# Nanobody edits against a Setaria BTB/POZ protein

An arginine on one of the target's helices was the landmark of this site, with acidic residues and hydrophobic patches around it. The target was BTB/POZ and MATH domain-containing protein 2-like from Setaria, possibly just one domain of it. All structures and binding outcomes here were computational predictions, not experimental measurements.

Target sequence: MEPEFEVKVPPSDLLDNLGKLIEGKKGADATFKVRDELFPAHKIVLAMRSPVFEAEFYGPVAKDMKQYFTIEDMQPDVFRAVLCFIYTDSMPSLEEFDASDIKEMVRHLLVAADRYAMERLKLICEDILCKSVSVEDVATSQALADMHHCHNLMKMFSSQRSQGSVLPSNLQHQAEHSPHRNIEKSAVQKSE

Starting nanobody: QVQLQESGGGLVQAGGSLRLSCAVSGSVFDDEQYDWYRQAPGKQRELVASLLIETVTIYADSVKGRFTITRDNAKNTVYLQMNSLKPEDTAVYYCHARLSLDIRKLRYDQYWGQGTQVTVSS

Predicted starting complex, target first:
Amino acid sequence: MEPEFEVKVPPSDLLDNLGKLIEGKKGADATFKVRDELFPAHKIVLAMRSPVFEAEFYGPVAKDMKQYFTIEDMQPDVFRAVLCFIYTDSMPSLEEFDASDIKEMVRHLLVAADRYAMERLKLICEDILCKSVSVEDVATSQALADMHHCHNLMKMFSSQRSQGSVLPSNLQHQAEHSPHRNIEKSAVQKSE
Amino acid sequence: QVQLQESGGGLVQAGGSLRLSCAVSGSVFDDEQYDWYRQAPGKQRELVASLLIETVTIYADSVKGRFTITRDNAKNTVYLQMNSLKPEDTAVYYCHARLSLDIRKLRYDQYWGQGTQVTVSS
Repeated sequence: MEPEFEVKVPPSDLLDNLGKLIEGKKGADATFKVRDELFPAHKIVLAMRSPVFEAEFYGPVAKDMKQYFTIEDMQPDVFRAVLCFIYTDSMPSLEEFDASDIKEMVRHLLVAADRYAMERLKLICEDILCKSVSVEDVATSQALADMHHCHNLMKMFSSQRSQGSVLPSNLQHQAEHSPHRNIEKSAVQKSE
Repeated sequence: QVQLQESGGGLVQAGGSLRLSCAVSGSVFDDEQYDWYRQAPGKQRELVASLLIETVTIYADSVKGRFTITRDNAKNTVYLQMNSLKPEDTAVYYCHARLSLDIRKLRYDQYWGQGTQVTVSS
């Protein structure tokens, strides 16, 4: 122990210990099946971090002692990223992926964040996408923003149009033909 | 590097039993998830049994009550006891391991055995 002028207090370990909890599976009381992969998890931790999981596990219609809960229409690595954020409050490492794969992952993760009413994660995904827009991505990003009510992405595209366009003219024409939200909304996810 | 080797497959009459073994070599056997999958001809691979932690097991509905997954730490071996076998259990059975991983990494280390054939005749 090398004391100096004052006591050295290490950084908080709360988030590190939560990360270890999901890694070690101790106390897991829920298991998710995503395609052919299983993910043990903790109902109370999920509920603390998502109103959708709170309603699922502790709401008035919560029931059935199932062996596992099936997650549909999601890739396993996207669900793993959701768990990473729930337990560590951080994005997973994306350093091993190229820029195209990162954008695709972040788009899927934004959809997952919207599905589980995880507003902070959704805003993080929006910020990443705003900083990385390219010509190839504009139509996709606009459709995503419309479908999932990503207000910051929508503002960015509106601002660029108003300023006499930073985008090529064909992208402005594509923005006019962005898909309508003709209503594939899943049922009410939260009270907002 | 972890290596998984299945054994114990073969031909068996309906109603019979088999015990599959999965020998784990190449690294320290730790608190990991071990699974058995199977794939019948022309079908998608499906999860059969999982040992999530020492005391928590999950089974496909089609095998529940008939199959049991266990682990022998002293032998570094995972077993699948298959009782009351039916012709629809005919498949190649694969051992699978998922090692404890940093939750902050999207890609986890996982390993597959080469598979062992189980054929249940009527």

Numbering is sequential along each chain, with no antibody scheme. The binder's CDR3 lay against that arginine, target R80, while CDR2 covered the strand carrying target L38. Each mutant was built on the best design so far, the working design, and compared with it.

## CDR3 and the target's helices and strands

Mutant L52K+R98F+R104K came out as strongly affinity-lowering in the model. Binder L52 had rested on target L38 and P40, while binder R98 and R104 had formed salt bridges with target E37 and D16. The mutant could not be placed reliably, and no single edit could be blamed.

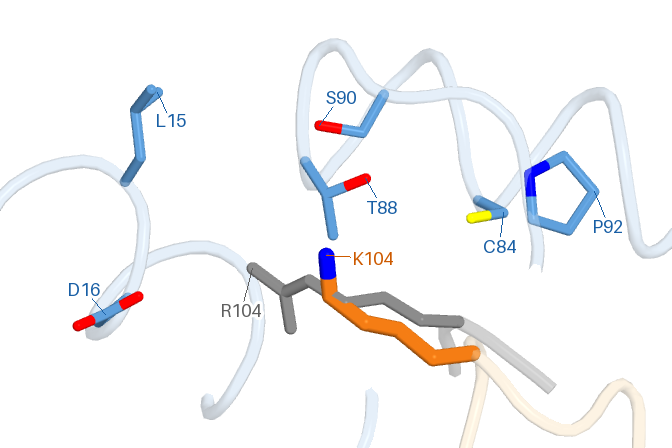
R104K near target D16, C84 and T88, with the old side chain gray, the new one orange and target residues blue. Each close-up shows one of several predicted models, with close polar atoms joined by dashes; the text counts only contacts that most of the models share.

According to the prediction, Y108F bound worse than the working design. Phenylalanine still leaned on target R80 but lost the tyrosine's hydrogen bond to target E37. That carboxylate apparently needed a donor, which a bare ring could not supply.

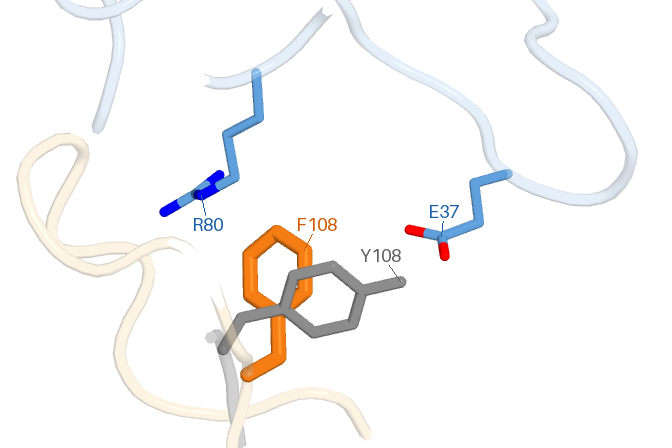
Y108F with target E37 and R80.

For S50A+R104E+Y108L, the computed change in binding was a large decrease. Binder S50 had only grazed target L38, but the other edits reversed the charge facing target D16 and removed a donor to target E37. Either could have hurt, and no dependable structure emerged.

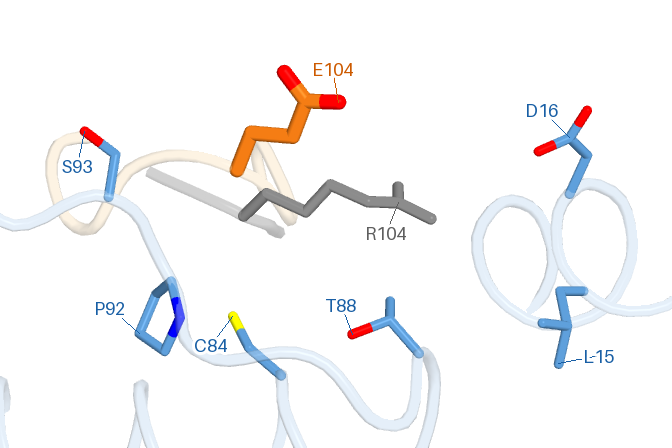
R104E near target D16, C84 and T88.

R107H deserved a look, because it severely impaired predicted binding. The arginine had lain against target F97, and the mutant's pose was uncertain. Histidine is shorter and mostly neutral, so reach or charge may have mattered, though that contact hardly explained so large a loss.

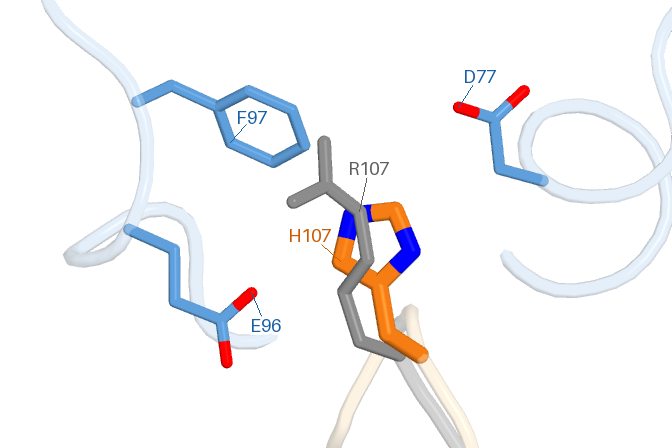
R107H with target D77, E96 and F97.

Where I103S was made, modelled affinity plunged. The isoleucine had nestled among target I22, E23, R80 and C84, with its backbone hydrogen-bonded to E23. No trustworthy pose remained, probably because a small polar serine was a poor match for that hydrophobic space.

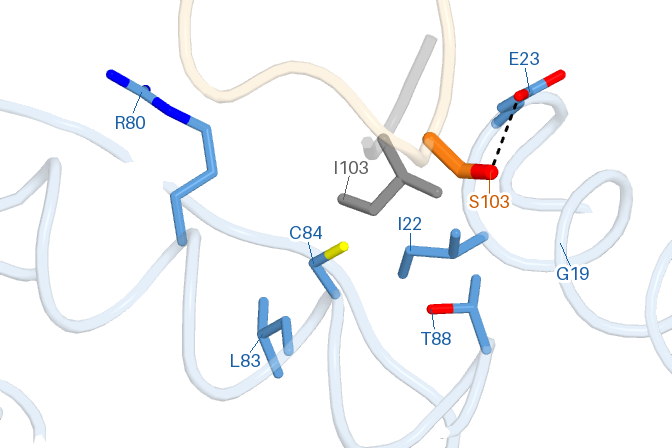
I103S among target I22, E23, R80 and C84.

R104K alone was classed as affinity-lowering by the model. Lysine kept the contacts with target C84 and T88 and the backbone hydrogen bond to target S93, but lost the salt bridge to D16. Positive charge seemed insufficient without arginine's longer reach and broad tip.

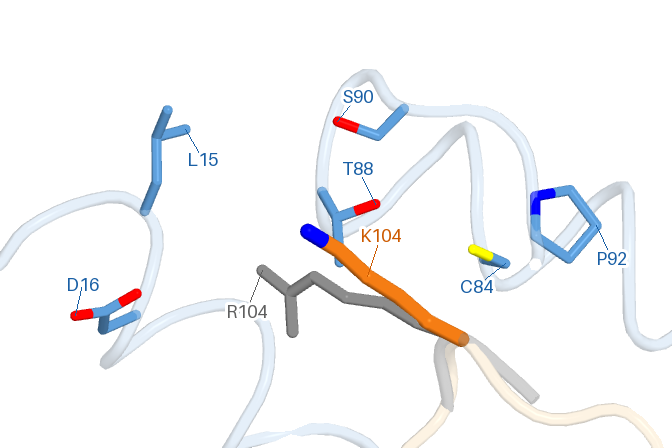
R104K with target D16, C84 and T88.

## CDR2 beside target K25

The prediction had I53W binding less well than the working design. Isoleucine had touched target K25, whereas tryptophan met target P40 instead. The bulky ring may simply have fitted poorly beside the lysine.

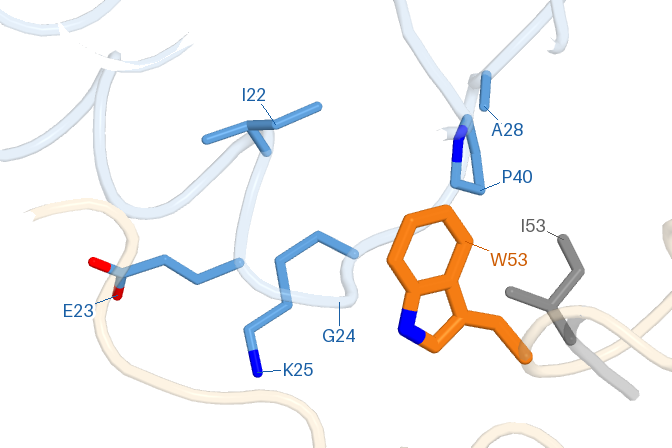
I53W with target K25 and P40.

## The CDR3 tip and the target's hydrophobic patches

With R104F, computed binding showed a steep decrease, and the binder found no convincing placement. Phenylalanine could offer a nonpolar surface to target C84 and T88, but it presumably lacked arginine's flexibility and could not pair with target D16.

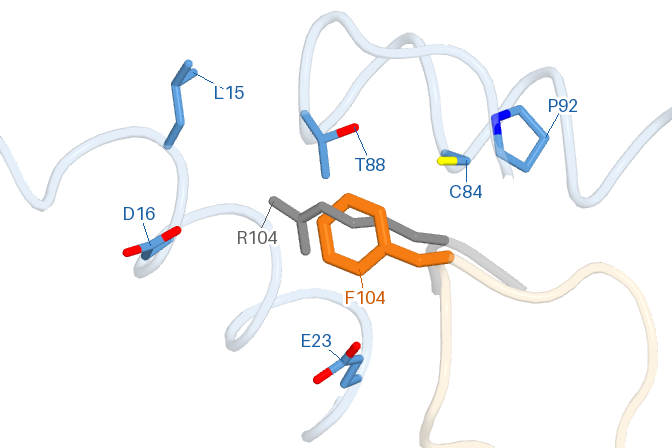
R104F near target D16, C84 and T88.

I103Y merited attention, as it badly weakened predicted binding. The model could not settle on a pose. Since serine had also fared badly, the space between target I22 and C84 seemed to need a side chain of isoleucine's size and shape.

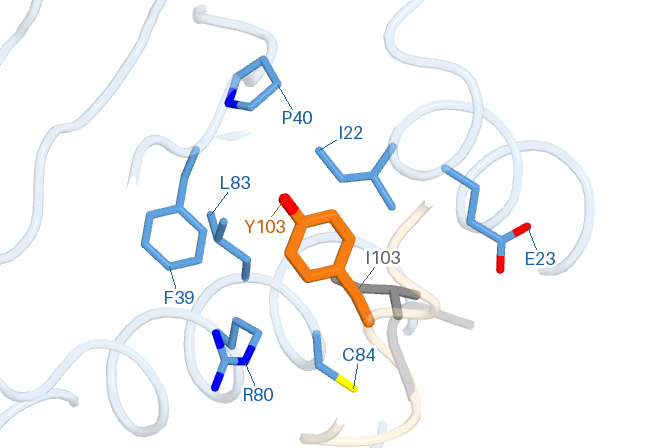
I103Y among target I22, E23, R80 and C84.

Once R98Q+L106T+R107Y was introduced, expected affinity fell sharply. These edits removed the charge paired with target E37, shrank a leucine seated among target A81, P92, F97 and M105, and replaced the arginine beside F97. No reliable complex emerged, and their effects could not be separated.

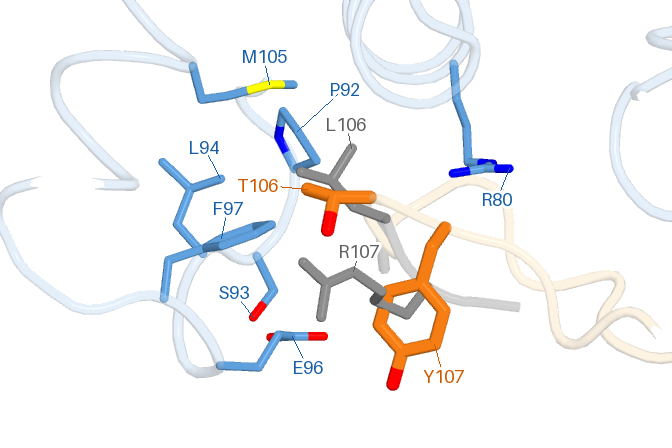
L106T and R107Y near target P92, F97 and M105.

Mutant Y59P+I103M+R104T was predicted to be strongly affinity-lowering. Binder Y59 had made a backbone hydrogen bond to target Q67, and proline both constrains the backbone and lacks an amide hydrogen. Two closely fitted CDR3 residues changed as well, and without a credible pose the cause stayed open.

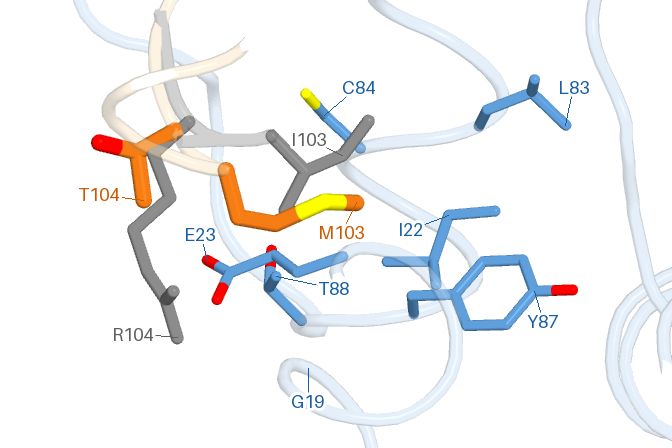
I103M and R104T near target I22, C84 and T88.

By the prediction, L106T alone bound worse than the working design. Threonine still touched target F97 and M105 and gained a hydrogen bond to the backbone of target S93, but lost A81 and P92. The polar bond apparently did not repay the lost hydrophobic contact.

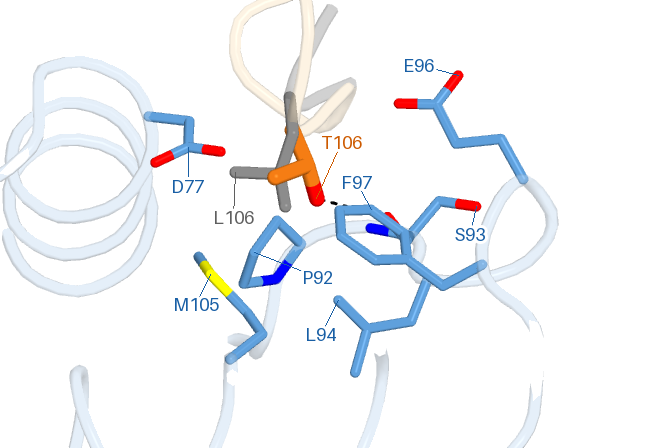
L106T with target P92, S93, F97 and M105.

## CDR3 along target E23 and K25

For S100D, the computed change in binding was an increase, and this mutant became the working design. Serine had just brushed target E23, while aspartate lay against it and formed a salt bridge with target K25. That pairing probably outweighed the nearby like charge and the loss of backbone hydrogen bonds from binder D102 and K105 to target R80.

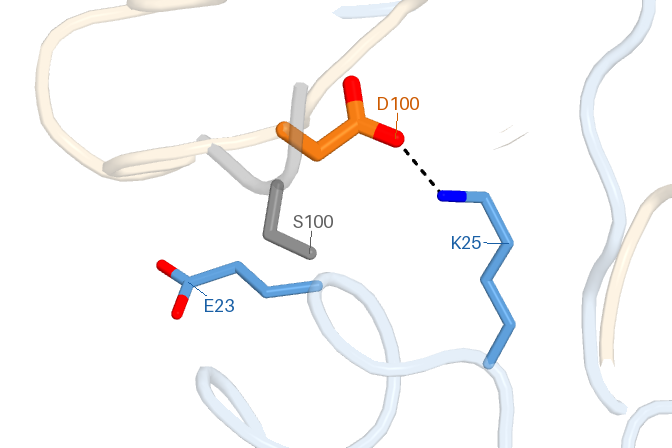
S100D with target E23 and K25.

L101K was worth a look, since it improved predicted binding, and it was carried forward. Both side chains scarcely reached target E23, so direct contact did not explain the gain. The loop may have settled differently: binder D100 gained a salt bridge to target R80, binder D102 regained its backbone bond there, and binder I103 reached target L83.

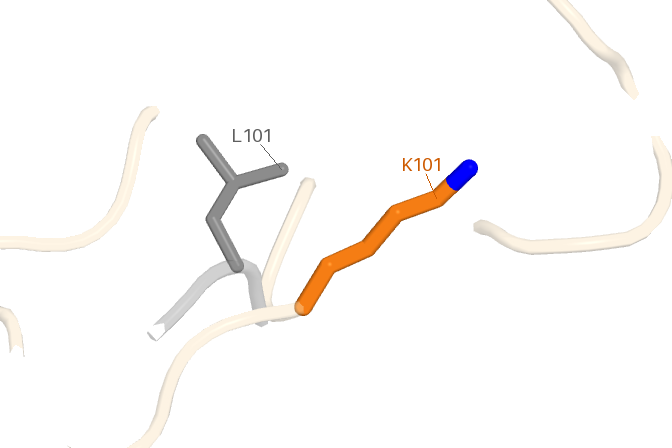
L101K, with no target residue close enough to be drawn.

## The target's L38 strand and the surrounding charges

Where E54N+I58V+Y108R was made, modelled affinity climbed, and all three edits were kept. Binder N54 lightly touched target A28 and T31, where glutamate had made no lasting contact. Binder V58 kept target L38 and Y68, trading T31 and Q67 for K33.

Binder R108 turned the hydrogen bond with target E37 into a salt bridge, bonded to the backbone of L38 and touched F39, despite lying near the like charge of R80. Binder Q33 also gained hydrogen bonds to the target's backbone at D36 and L38, while binder Y37 and Y59 each lost one. The arginine was a plausible contributor, but no mutant isolated it.

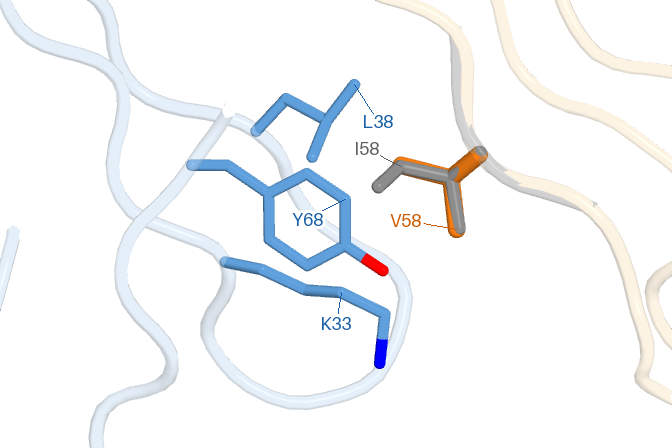
I58V with target K33, L38 and Y68, the old binder laid onto the new pose.

The model labelled D31T+D100L+R107E as strongly affinity-lowering. Binder T31 lost the aspartate's contact with target K25, and binder L100 gave up salt bridges to target K25 and R80. Binder position 107, which by then paired with target D77, lost that bridge and its F97 contact, and put a negative charge near target E96. The combined loss of charge pairing was the likely cause.

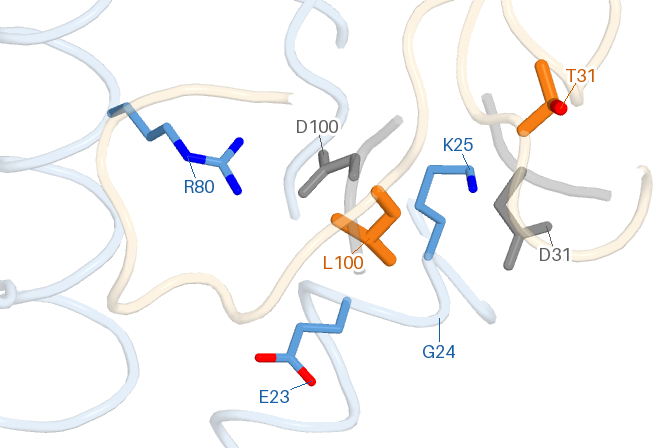
D100L and D31T near target E23, K25 and R80.

According to the prediction, I53Y+V56L+R108Y bound worse than the working design. Binder Y53 gained contact with target K25 and K26, but binder L56 lost valine's hold on target T31 and Y68. Tyrosine at 108 fell back to a hydrogen bond with target E37 and lost L38 and F39, and binder Q33's hydrogen bonds disappeared. Some earlier contacts returned, apparently without compensating.

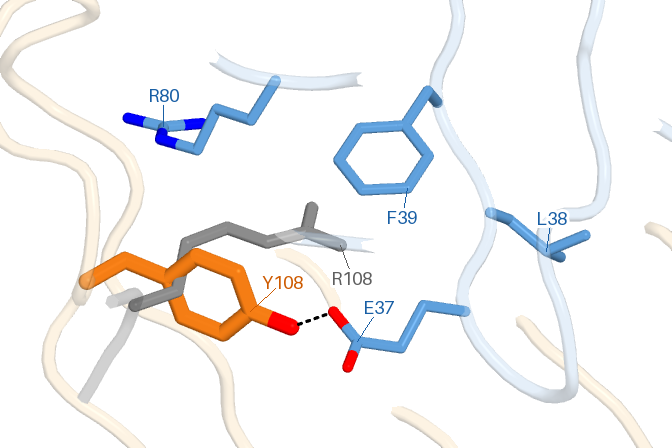
R108Y with target E37, L38, F39 and R80.

## The whole interface

The best design was E54N+I58V+S100D+L101K+Y108R, predicted to bind far better than the start, with a confidently modelled interface.

Final sequence: QVQLQESGGGLVQAGGSLRLSCAVSGSVFDDEQYDWYRQAPGKQRELVASLLINTVTVYADSVKGRFTITRDNAKNTVYLQMNSLKPEDTAVYYCHARLDKDIRKLRRDQYWGQGTQVTVSS

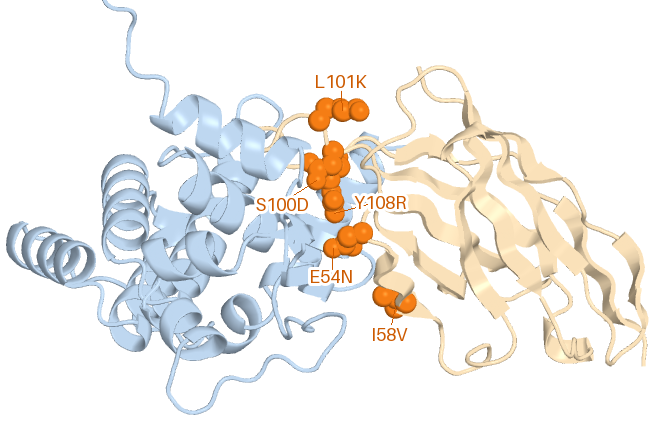
The final complex, with the target pale blue, the binder pale orange and side chains that differ from the start as orange spheres.

The predictions favored a closely fitted CDR3 tip, with isoleucine at binder 103 between target I22 and C84, and leucine at 106 against target P92, F97 and M105. Arginine was preferred at 104 and 107, although the bridge from 104 to target D16 was absent from the final model.

Around that core, they favored aspartate at 100 for target K25 and R80, lysine over leucine at 101, and a hydrogen-bond donor at 108 for target E37. The best design used arginine there, alongside binder R98. Its aliphatic CDR2 residues at 52, 56 and 58 covered target L38, P40 and Y68.

The changes to avoid, by these predictions, were small polar residues at 103 or 106, aromatic rings at 103 or 104, tryptophan at 53, histidine at 107, and edits that left the target's charges without partners.